The target was the nitrogen-fixing NifU domain protein.

Target sequence: MLNPAEKIVEKAPEEGAAEVVSDAVAAARRQLIAETIESIRPNLQRDKGDCELIDVQGDKVFVKMTGACVGCQLSSMTLNGVQAKLVEATGRMIRVIPVSPNLPKL

Starting nanobody, numbered sequentially along the chain: EVQLVESGGRLVRTGGSLRLSCAASGSISSFGFIGWFRQAPGKEREVVALIFRIGGSIWHADFVKGRFTISRDNAKNTVYLQMNSLKPEDTAVYYCAALGLSSDKEYWGQGTQVTVSS

A model of the two together, with the target as the first chain:
Amino acid sequence: MLNPAEKIVEKAPEEGAAEVVSDAVAAARRQLIAETIESIRPNLQRDKGDCELIDVQGDKVFVKMTGACVGCQLSSMTLNGVQAKLVEATGRMIRVIPVSPNLPKL
Amino acid sequence: EVQLVESGGRLVRTGGSLRLSCAASGSISSFGFIGWFRQAPGKEREVVALIFRIGGSIWHADFVKGRFTISRDNAKNTVYLQMNSLKPEDTAVYYCAALGLSSDKEYWGQGTQVTVSS
Repeated sequence: MLNPAEKIVEKAPEEGAAEVVSDAVAAARRQLIAETIESIRPNLQRDKGDCELIDVQGDKVFVKMTGACVGCQLSSMTLNGVQAKLVEATGRMIRVIPVSPNLPKL
Repeated sequence: EVQLVESGGRLVRTGGSLRLSCAASGSISSFGFIGWFRQAPGKEREVVALIFRIGGSIWHADFVKGRFTISRDNAKNTVYLQMNSLKPEDTAVYYCAALGLSSDKEYWGQGTQVTVSS
């Protein structure tokens, strides 16, 4: 005897056309990204920089880059390094987006 | 193609211990992470513990810290969850799950029921 169980609702939830993971897996993925960034901070700190995770939106990873580099705002080499590690960890084309006063206008 | 099969869930008394196993049909290192999730009746599914591919680092949710330990055996392609000091609030279906390395494909086991009685 099948249990009608209200597994539902009369109306199905909207099918997500968005290719997103479940909420539980999304939380786990944010933890992966956070742990990956923590693993590279010692290297950044040796070059007098640092990187703090601010937010994750899909494949966009927002970070705050800091450093005491005279004449250096945000080295593309440093940003590329962070991006490369995140791509390695996730296997996806991650975009690292610095959050700074000099962000381009949207 | 990739299958995760949990085992080991059963009825135990408060304060007891239990070890869950998750056998994977593919290499565990082909995931970005693999770990344990649980869902109690009427509640949302929540992450319990994870093993990350890079560095093999491990993470546990605060509500299980000090009581549960995730581990793996690469030779057997198996992930474990050692659960100690079990409480009735740990009663749930426990799932092994993983996220594909280069995709948003989720792999879930069928779940194994853990029931903790007083």

Nothing was measured in a laboratory: every structure was predicted, and each effect was judged from a computed interface score.

The first variant changed serine 102 to proline in the binder's CDR3 and was predicted to be neutral. Ser102 had only grazed target Gly91 and Arg92, whereas proline made a backbone hydrogen bond to Arg92. Meanwhile, binder Leu99 and Asp104 lost their packing against target Val25 and Val21, respectively. Gain and loss may have cancelled, and the starting design remained the running best.

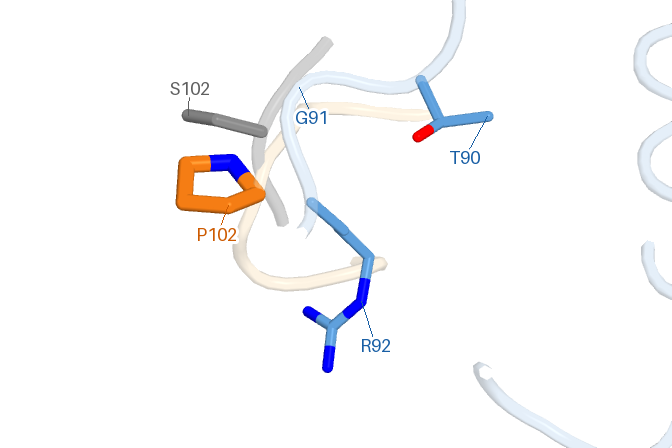
Serine 102 to proline beside target Thr90, Gly91 and Arg92, with the old side chain gray, the new one orange and target residues blue. In every panel, a dashed line is a polar contact in that particular model; the description keeps to bonds found in a majority of the models.

Changing leucine 99 to asparagine, also in CDR3, was computed to be strongly unfavorable. Leucine had rested against target Val25, and the variant could not be placed reliably on the target. A polar amide was probably a poor partner for valine, which offers no side-chain hydrogen bonds to replace those made with water.

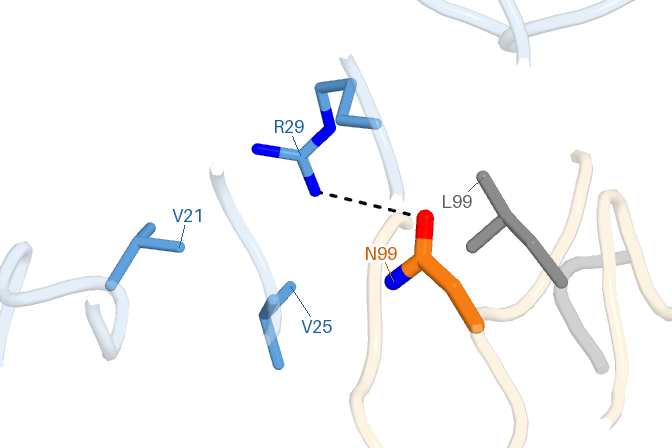
Leucine 99 to asparagine, with target Val21, Val25 and Arg29.

In CDR1, phenylalanine 33 to leucine was far inferior by the score. The ring had lain against target Ala28 and Arg29, and no dependable binding arrangement emerged without it. Since leucine is also hydrophobic, the size or flat face of the ring seemed to matter.

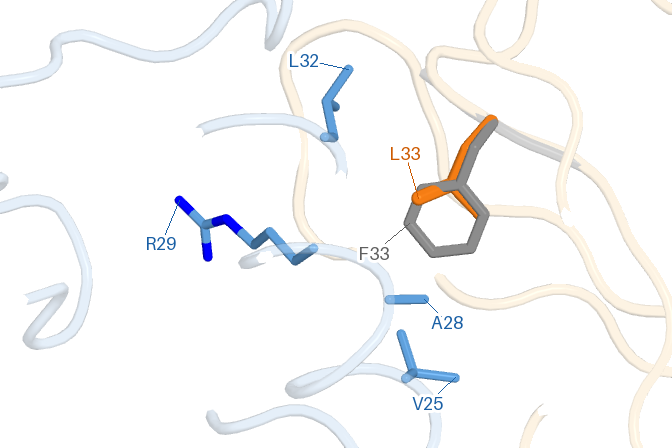
Phenylalanine 33 to leucine, laid onto the earlier pose beside target Val25, Ala28, Arg29 and Leu32.

The CDR2 substitution of tryptophan 59 to glutamine was predicted to be highly deleterious. Tryptophan had packed against target Gln31, while the variant's placement was uncertain. Glutamine can form hydrogen bonds, but presumably could not replace the broad surface of the indole ring.

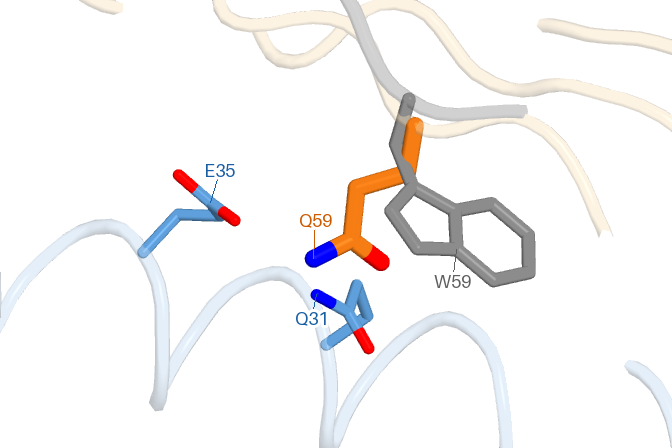
Tryptophan 59 to glutamine, overlaid on the earlier pose with target Gln31 and Glu35.

Tryptophan 59 to histidine came next and was computed to be very unfavorable. Again no trustworthy pose replaced the one in which tryptophan met target Gln31. Aromatic character alone appeared insufficient when the ring was smaller and more polar.

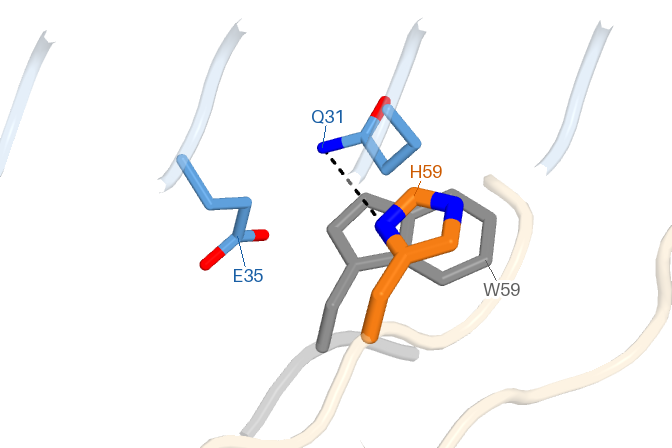
Tryptophan 59 to histidine, near target Gln31 and Glu35.

A variant carrying isoleucine 54 to proline in CDR2 was inferior by the score. Isoleucine had contacted target Glu88 and Ala89, and proline left the docking unresolved. It may have removed useful packing or distorted the loop, because its ring restricts the backbone.

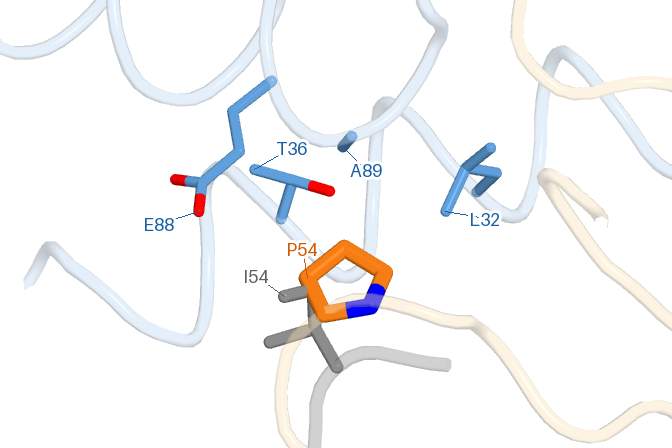
Isoleucine 54 to proline, with target Leu32, Thr36, Glu88 and Ala89.

Back in CDR3, aspartate 104 to glycine was predicted to be strongly beneficial and gave a new running best. Aspartate had touched target Val21 and formed salt bridges with Arg29 and Arg92, whereas glycine merely brushed target Thr90 and Gly91. The pose shifted, bringing binder Phe33 onto target Leu32 and binder Ile54 onto target Ser39, while binder Ser57 hydrogen-bonded to target Glu35. In exchange, binder Phe33, Ile54 and Leu99 left target Arg29, Ala89 and Val25, respectively.

Salt bridges look attractive, but charged groups pay a price for shedding water. Removing that cost, or letting the loop settle differently, may have outweighed the lost pairings.

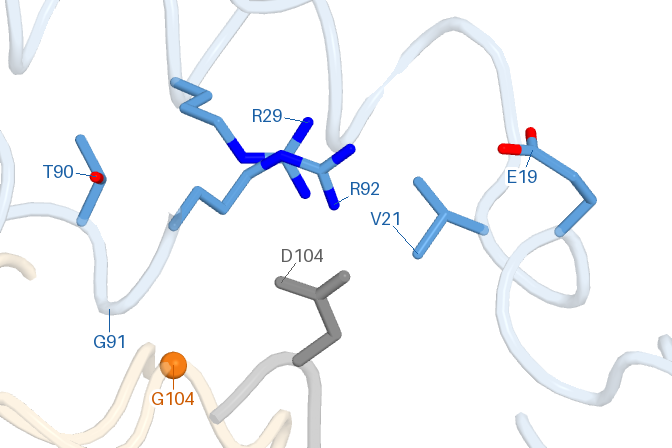
Aspartate 104 to glycine, among target Glu19, Val21, Arg29, Thr90, Gly91 and Arg92.

With Gly104 carried forward, leucine 50 to asparagine in CDR2 was computed to be highly unfavorable. Leucine had sat against target Ala28, and the variant found no reliable placement. The alanine's methyl group likely suited a hydrocarbon neighbor better than an amide.

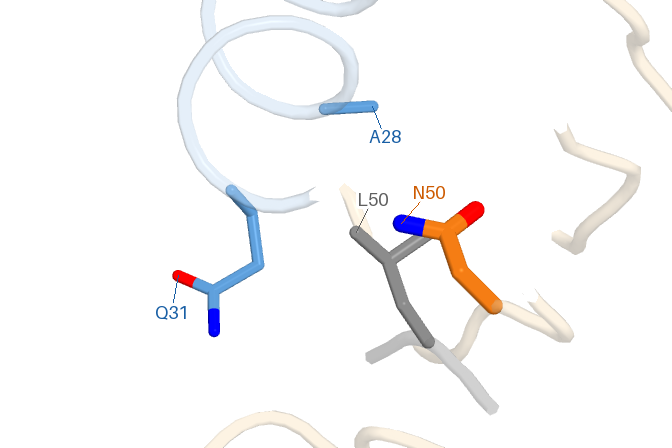
Leucine 50 to asparagine, beside target Ala28 and Gln31.

At the same position, leucine 50 to methionine proved far inferior by the score. With its pose uncertain, no counterpart to leucine's contact with target Ala28 could be established. Methionine is nonpolar but unbranched and more flexible, suggesting that this site depended on shape as well as hydrophobicity.

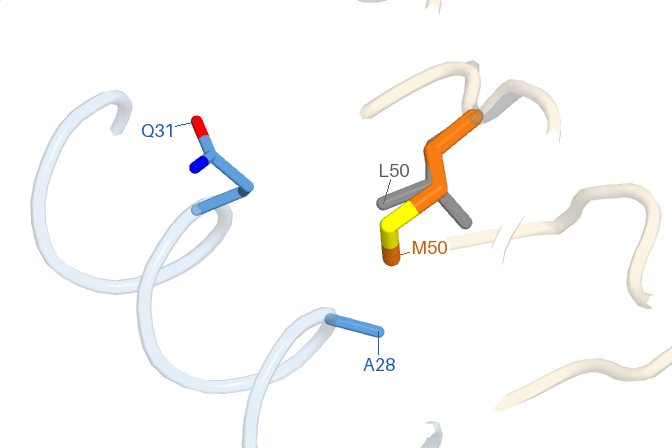
Leucine 50 to methionine, laid onto the earlier pose with target Ala28 and Gln31.

Glycine 32 to alanine in CDR1 was computed to be favorable and joined Gly104 in the running best. Glycine had lightly touched target Leu32 and Ala89, and alanine added only a faint contact with target Thr90. The pose moved, however. Binder Phe33 regained target Arg29, binder Leu50 reached target Gln31, and binder Arg53 hydrogen-bonded to the backbone of target Glu88. Binder Ile54 left target Ser39, and hydrogen bonds from binder Ser57 and Trp59 to target Glu35 and Gln31 disappeared. The methyl group probably acted indirectly, by steadying the loop or adjusting how the binder sat.

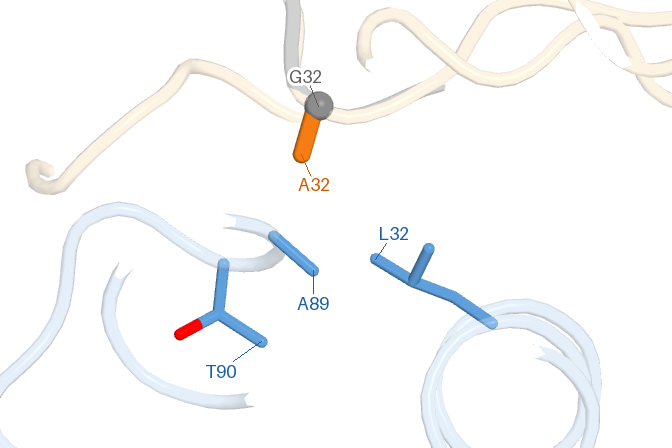
Glycine 32 to alanine, with the old binder laid onto the new pose near target Leu32, Ala89 and Thr90.

The next variant, glycine 104 to tyrosine, was superior by the score and became the running best, retaining Ala32. Where glycine had scarcely reached target Val21 and Arg92, tyrosine packed against both, along with target Glu19 and Arg29. Binder Leu99 lost its contact with that Arg29. The ring plausibly filled an open space, lying against valine and the carbon chains of the charged residues without adding a charge of its own.

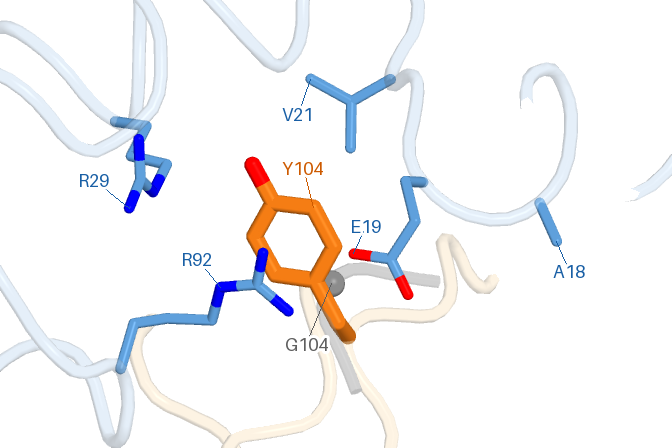
Glycine 104 to tyrosine, with target Ala18, Glu19, Val21, Arg29 and Arg92.

Changing phenylalanine 33 to glutamate was predicted to be severely deleterious. The ring had by then covered target Ala28, Arg29 and Leu32, and glutamate yielded no convincing pose. Although an acid could in principle pair with the arginine, this stretch of helix apparently favored a broad nonpolar face, consistent with the earlier leucine result.

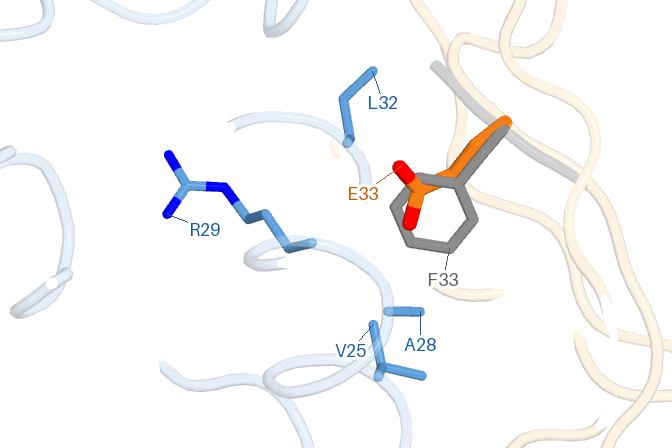
Phenylalanine 33 to glutamate, overlaid on the earlier pose with target Val25, Ala28, Arg29 and Leu32.

Tyrosine 104 to aspartate restored the starting residue and was computed to be unfavorable. Aspartate kept contact with target Glu19 and Val21 and formed a salt bridge with Arg92, but no longer packed against target Arg29. Binder Ser102 gained hydrogen bonds to the backbone of target Thr90 and Gly91. However, the new negative charge lay close to target Glu19, and repulsion together with reduced packing may have outweighed these gains.

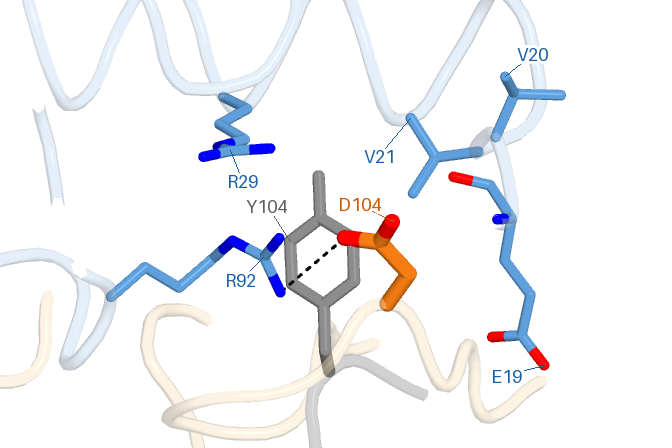
Tyrosine 104 to aspartate, near target Glu19, Val21, Arg29 and Arg92.

By the score, leucine 99 to isoleucine was far inferior to the running best. Both isomers packed against target Val25. The variant even added a contact between binder Arg45 and target Ala24, plus hydrogen bonds from binder Ser102 to the backbone of target Thr90 and Gly91. The contacts did not explain this result, although branching closer to the backbone might have strained CDR3.

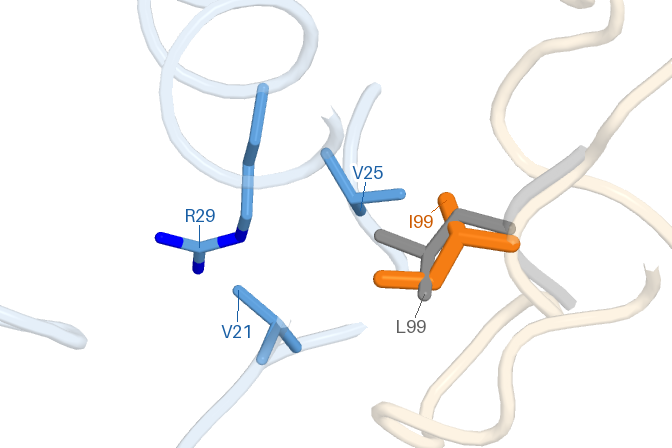
Leucine 99 to isoleucine, beside target Val21, Val25 and Arg29.

The substitution of alanine 32 to phenylalanine was predicted to be strongly deleterious. Alanine had only skimmed target Leu32 and Ala89, while the ring pressed against target Ala89, Thr90 and Gly91. Binder Phe33 and Trp108 also gained target Val25 and Ala24, respectively. Yet binder Leu101 lost target Thr90 and Gly91, and binder Tyr104 lost target Val21. The bulky ring seemed to compete with CDR3 for the same surface.

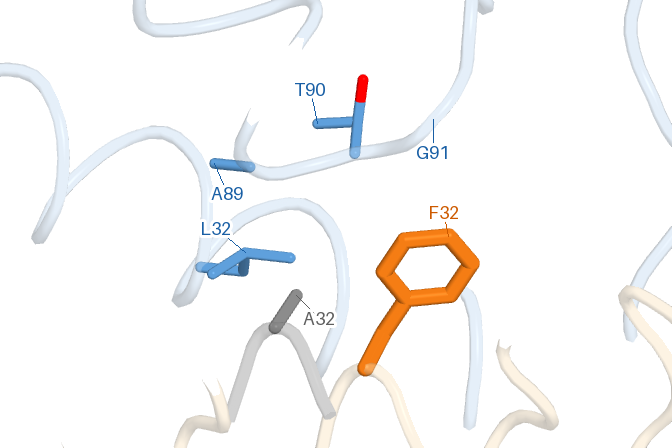
Alanine 32 to phenylalanine, with target Leu32, Ala89, Thr90 and Gly91.

For tyrosine 104 to leucine, the predicted effect was neutral, and tyrosine stayed in the running best. Leucine likewise contacted target Glu19, Val21, Arg29 and Arg92. Binder Arg45 and Leu99 picked up target Ala24 and Arg29, respectively, and binder Ser102 made a backbone hydrogen bond with target Thr90. This suggested that an uncharged side chain of suitable size could serve without a ring or hydroxyl.

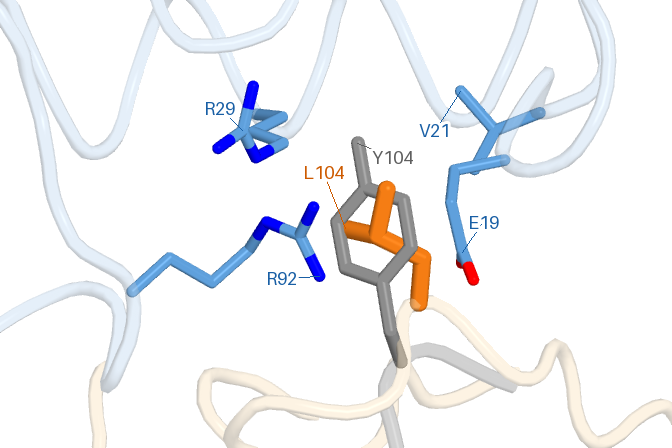
Tyrosine 104 to leucine, among target Glu19, Val21, Arg29 and Arg92.

Tyrosine 104 to tryptophan was computed to be unfavorable. Tryptophan retained target Arg29 and Arg92 and reached Thr90, but gave up target Glu19 and Val21. Binder Leu99 lost target Val25, and binder Glu106 lost both its packing with target Val21 and its hydrogen bond to the backbone of target Ser22. New contacts from binder Arg45 and Ser102 evidently did not compensate. The larger ring may have eased CDR3 away from the target segment around Val21.

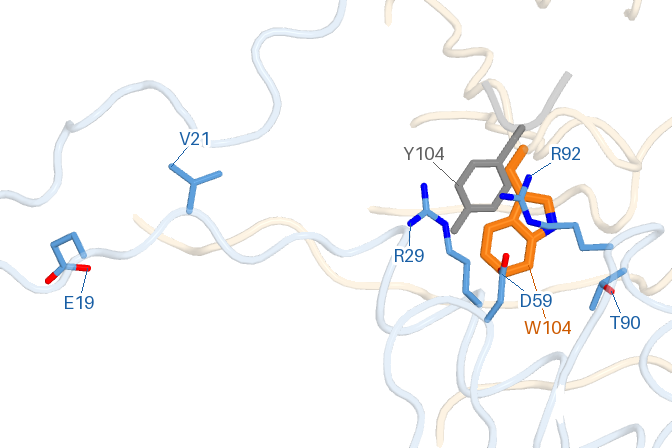
Tyrosine 104 to tryptophan, with target Glu19, Val21, Arg29, Thr90 and Arg92.

The best design overall carried glycine 32 to alanine and aspartate 104 to tyrosine, the latter reached by way of glycine. It was far superior to the start by the score, and its interface was predicted with confidence.

Final sequence: EVQLVESGGRLVRTGGSLRLSCAASGSISSFAFIGWFRQAPGKEREVVALIFRIGGSIWHADFVKGRFTISRDNAKNTVYLQMNSLKPEDTAVYYCAALGLSSYKEYWGQGTQVTVSS

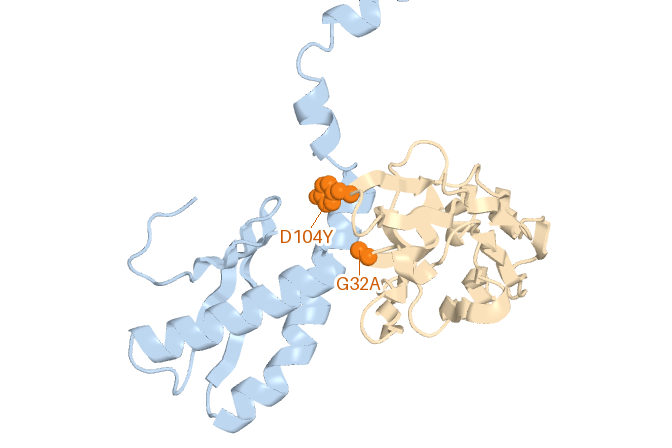
The final complex, with the target pale blue, the binder pale orange and the substituted side chains, Ala32 and Tyr104, as orange spheres.

Taken together, the predictions favored closely fitted, largely nonpolar side chains along the target helix from Ala24 to Glu35. On the binder, that meant phenylalanine at 33 over target Ala28, Arg29 and Leu32, tryptophan at 59 against target Gln31, and leucines at 50 and 99 against target Ala28 and Val25. Binder position 54 preferred isoleucine to proline beside target Glu88 and Ala89, and binder position 32 did best with a small alanine. At binder position 104, uncharged tyrosine or leucine suited the patch formed by target Glu19, Val21, Arg29 and Arg92. Binder Phe37, Phe52, Leu101 and Trp108 supplied further packing, and Arg53 and Glu106 supplied hydrogen bonds, though none of these was varied.

The predictions disfavored smaller or more polar replacements for the binder's rings at 33 and 59, a bulky ring at 32, and aspartate or tryptophan at 104. At 50 and 99 they argued against both a polar amide and the seemingly conservative hydrophobic substitutions tried, so preserving side-chain shape appeared as important as preserving chemical class.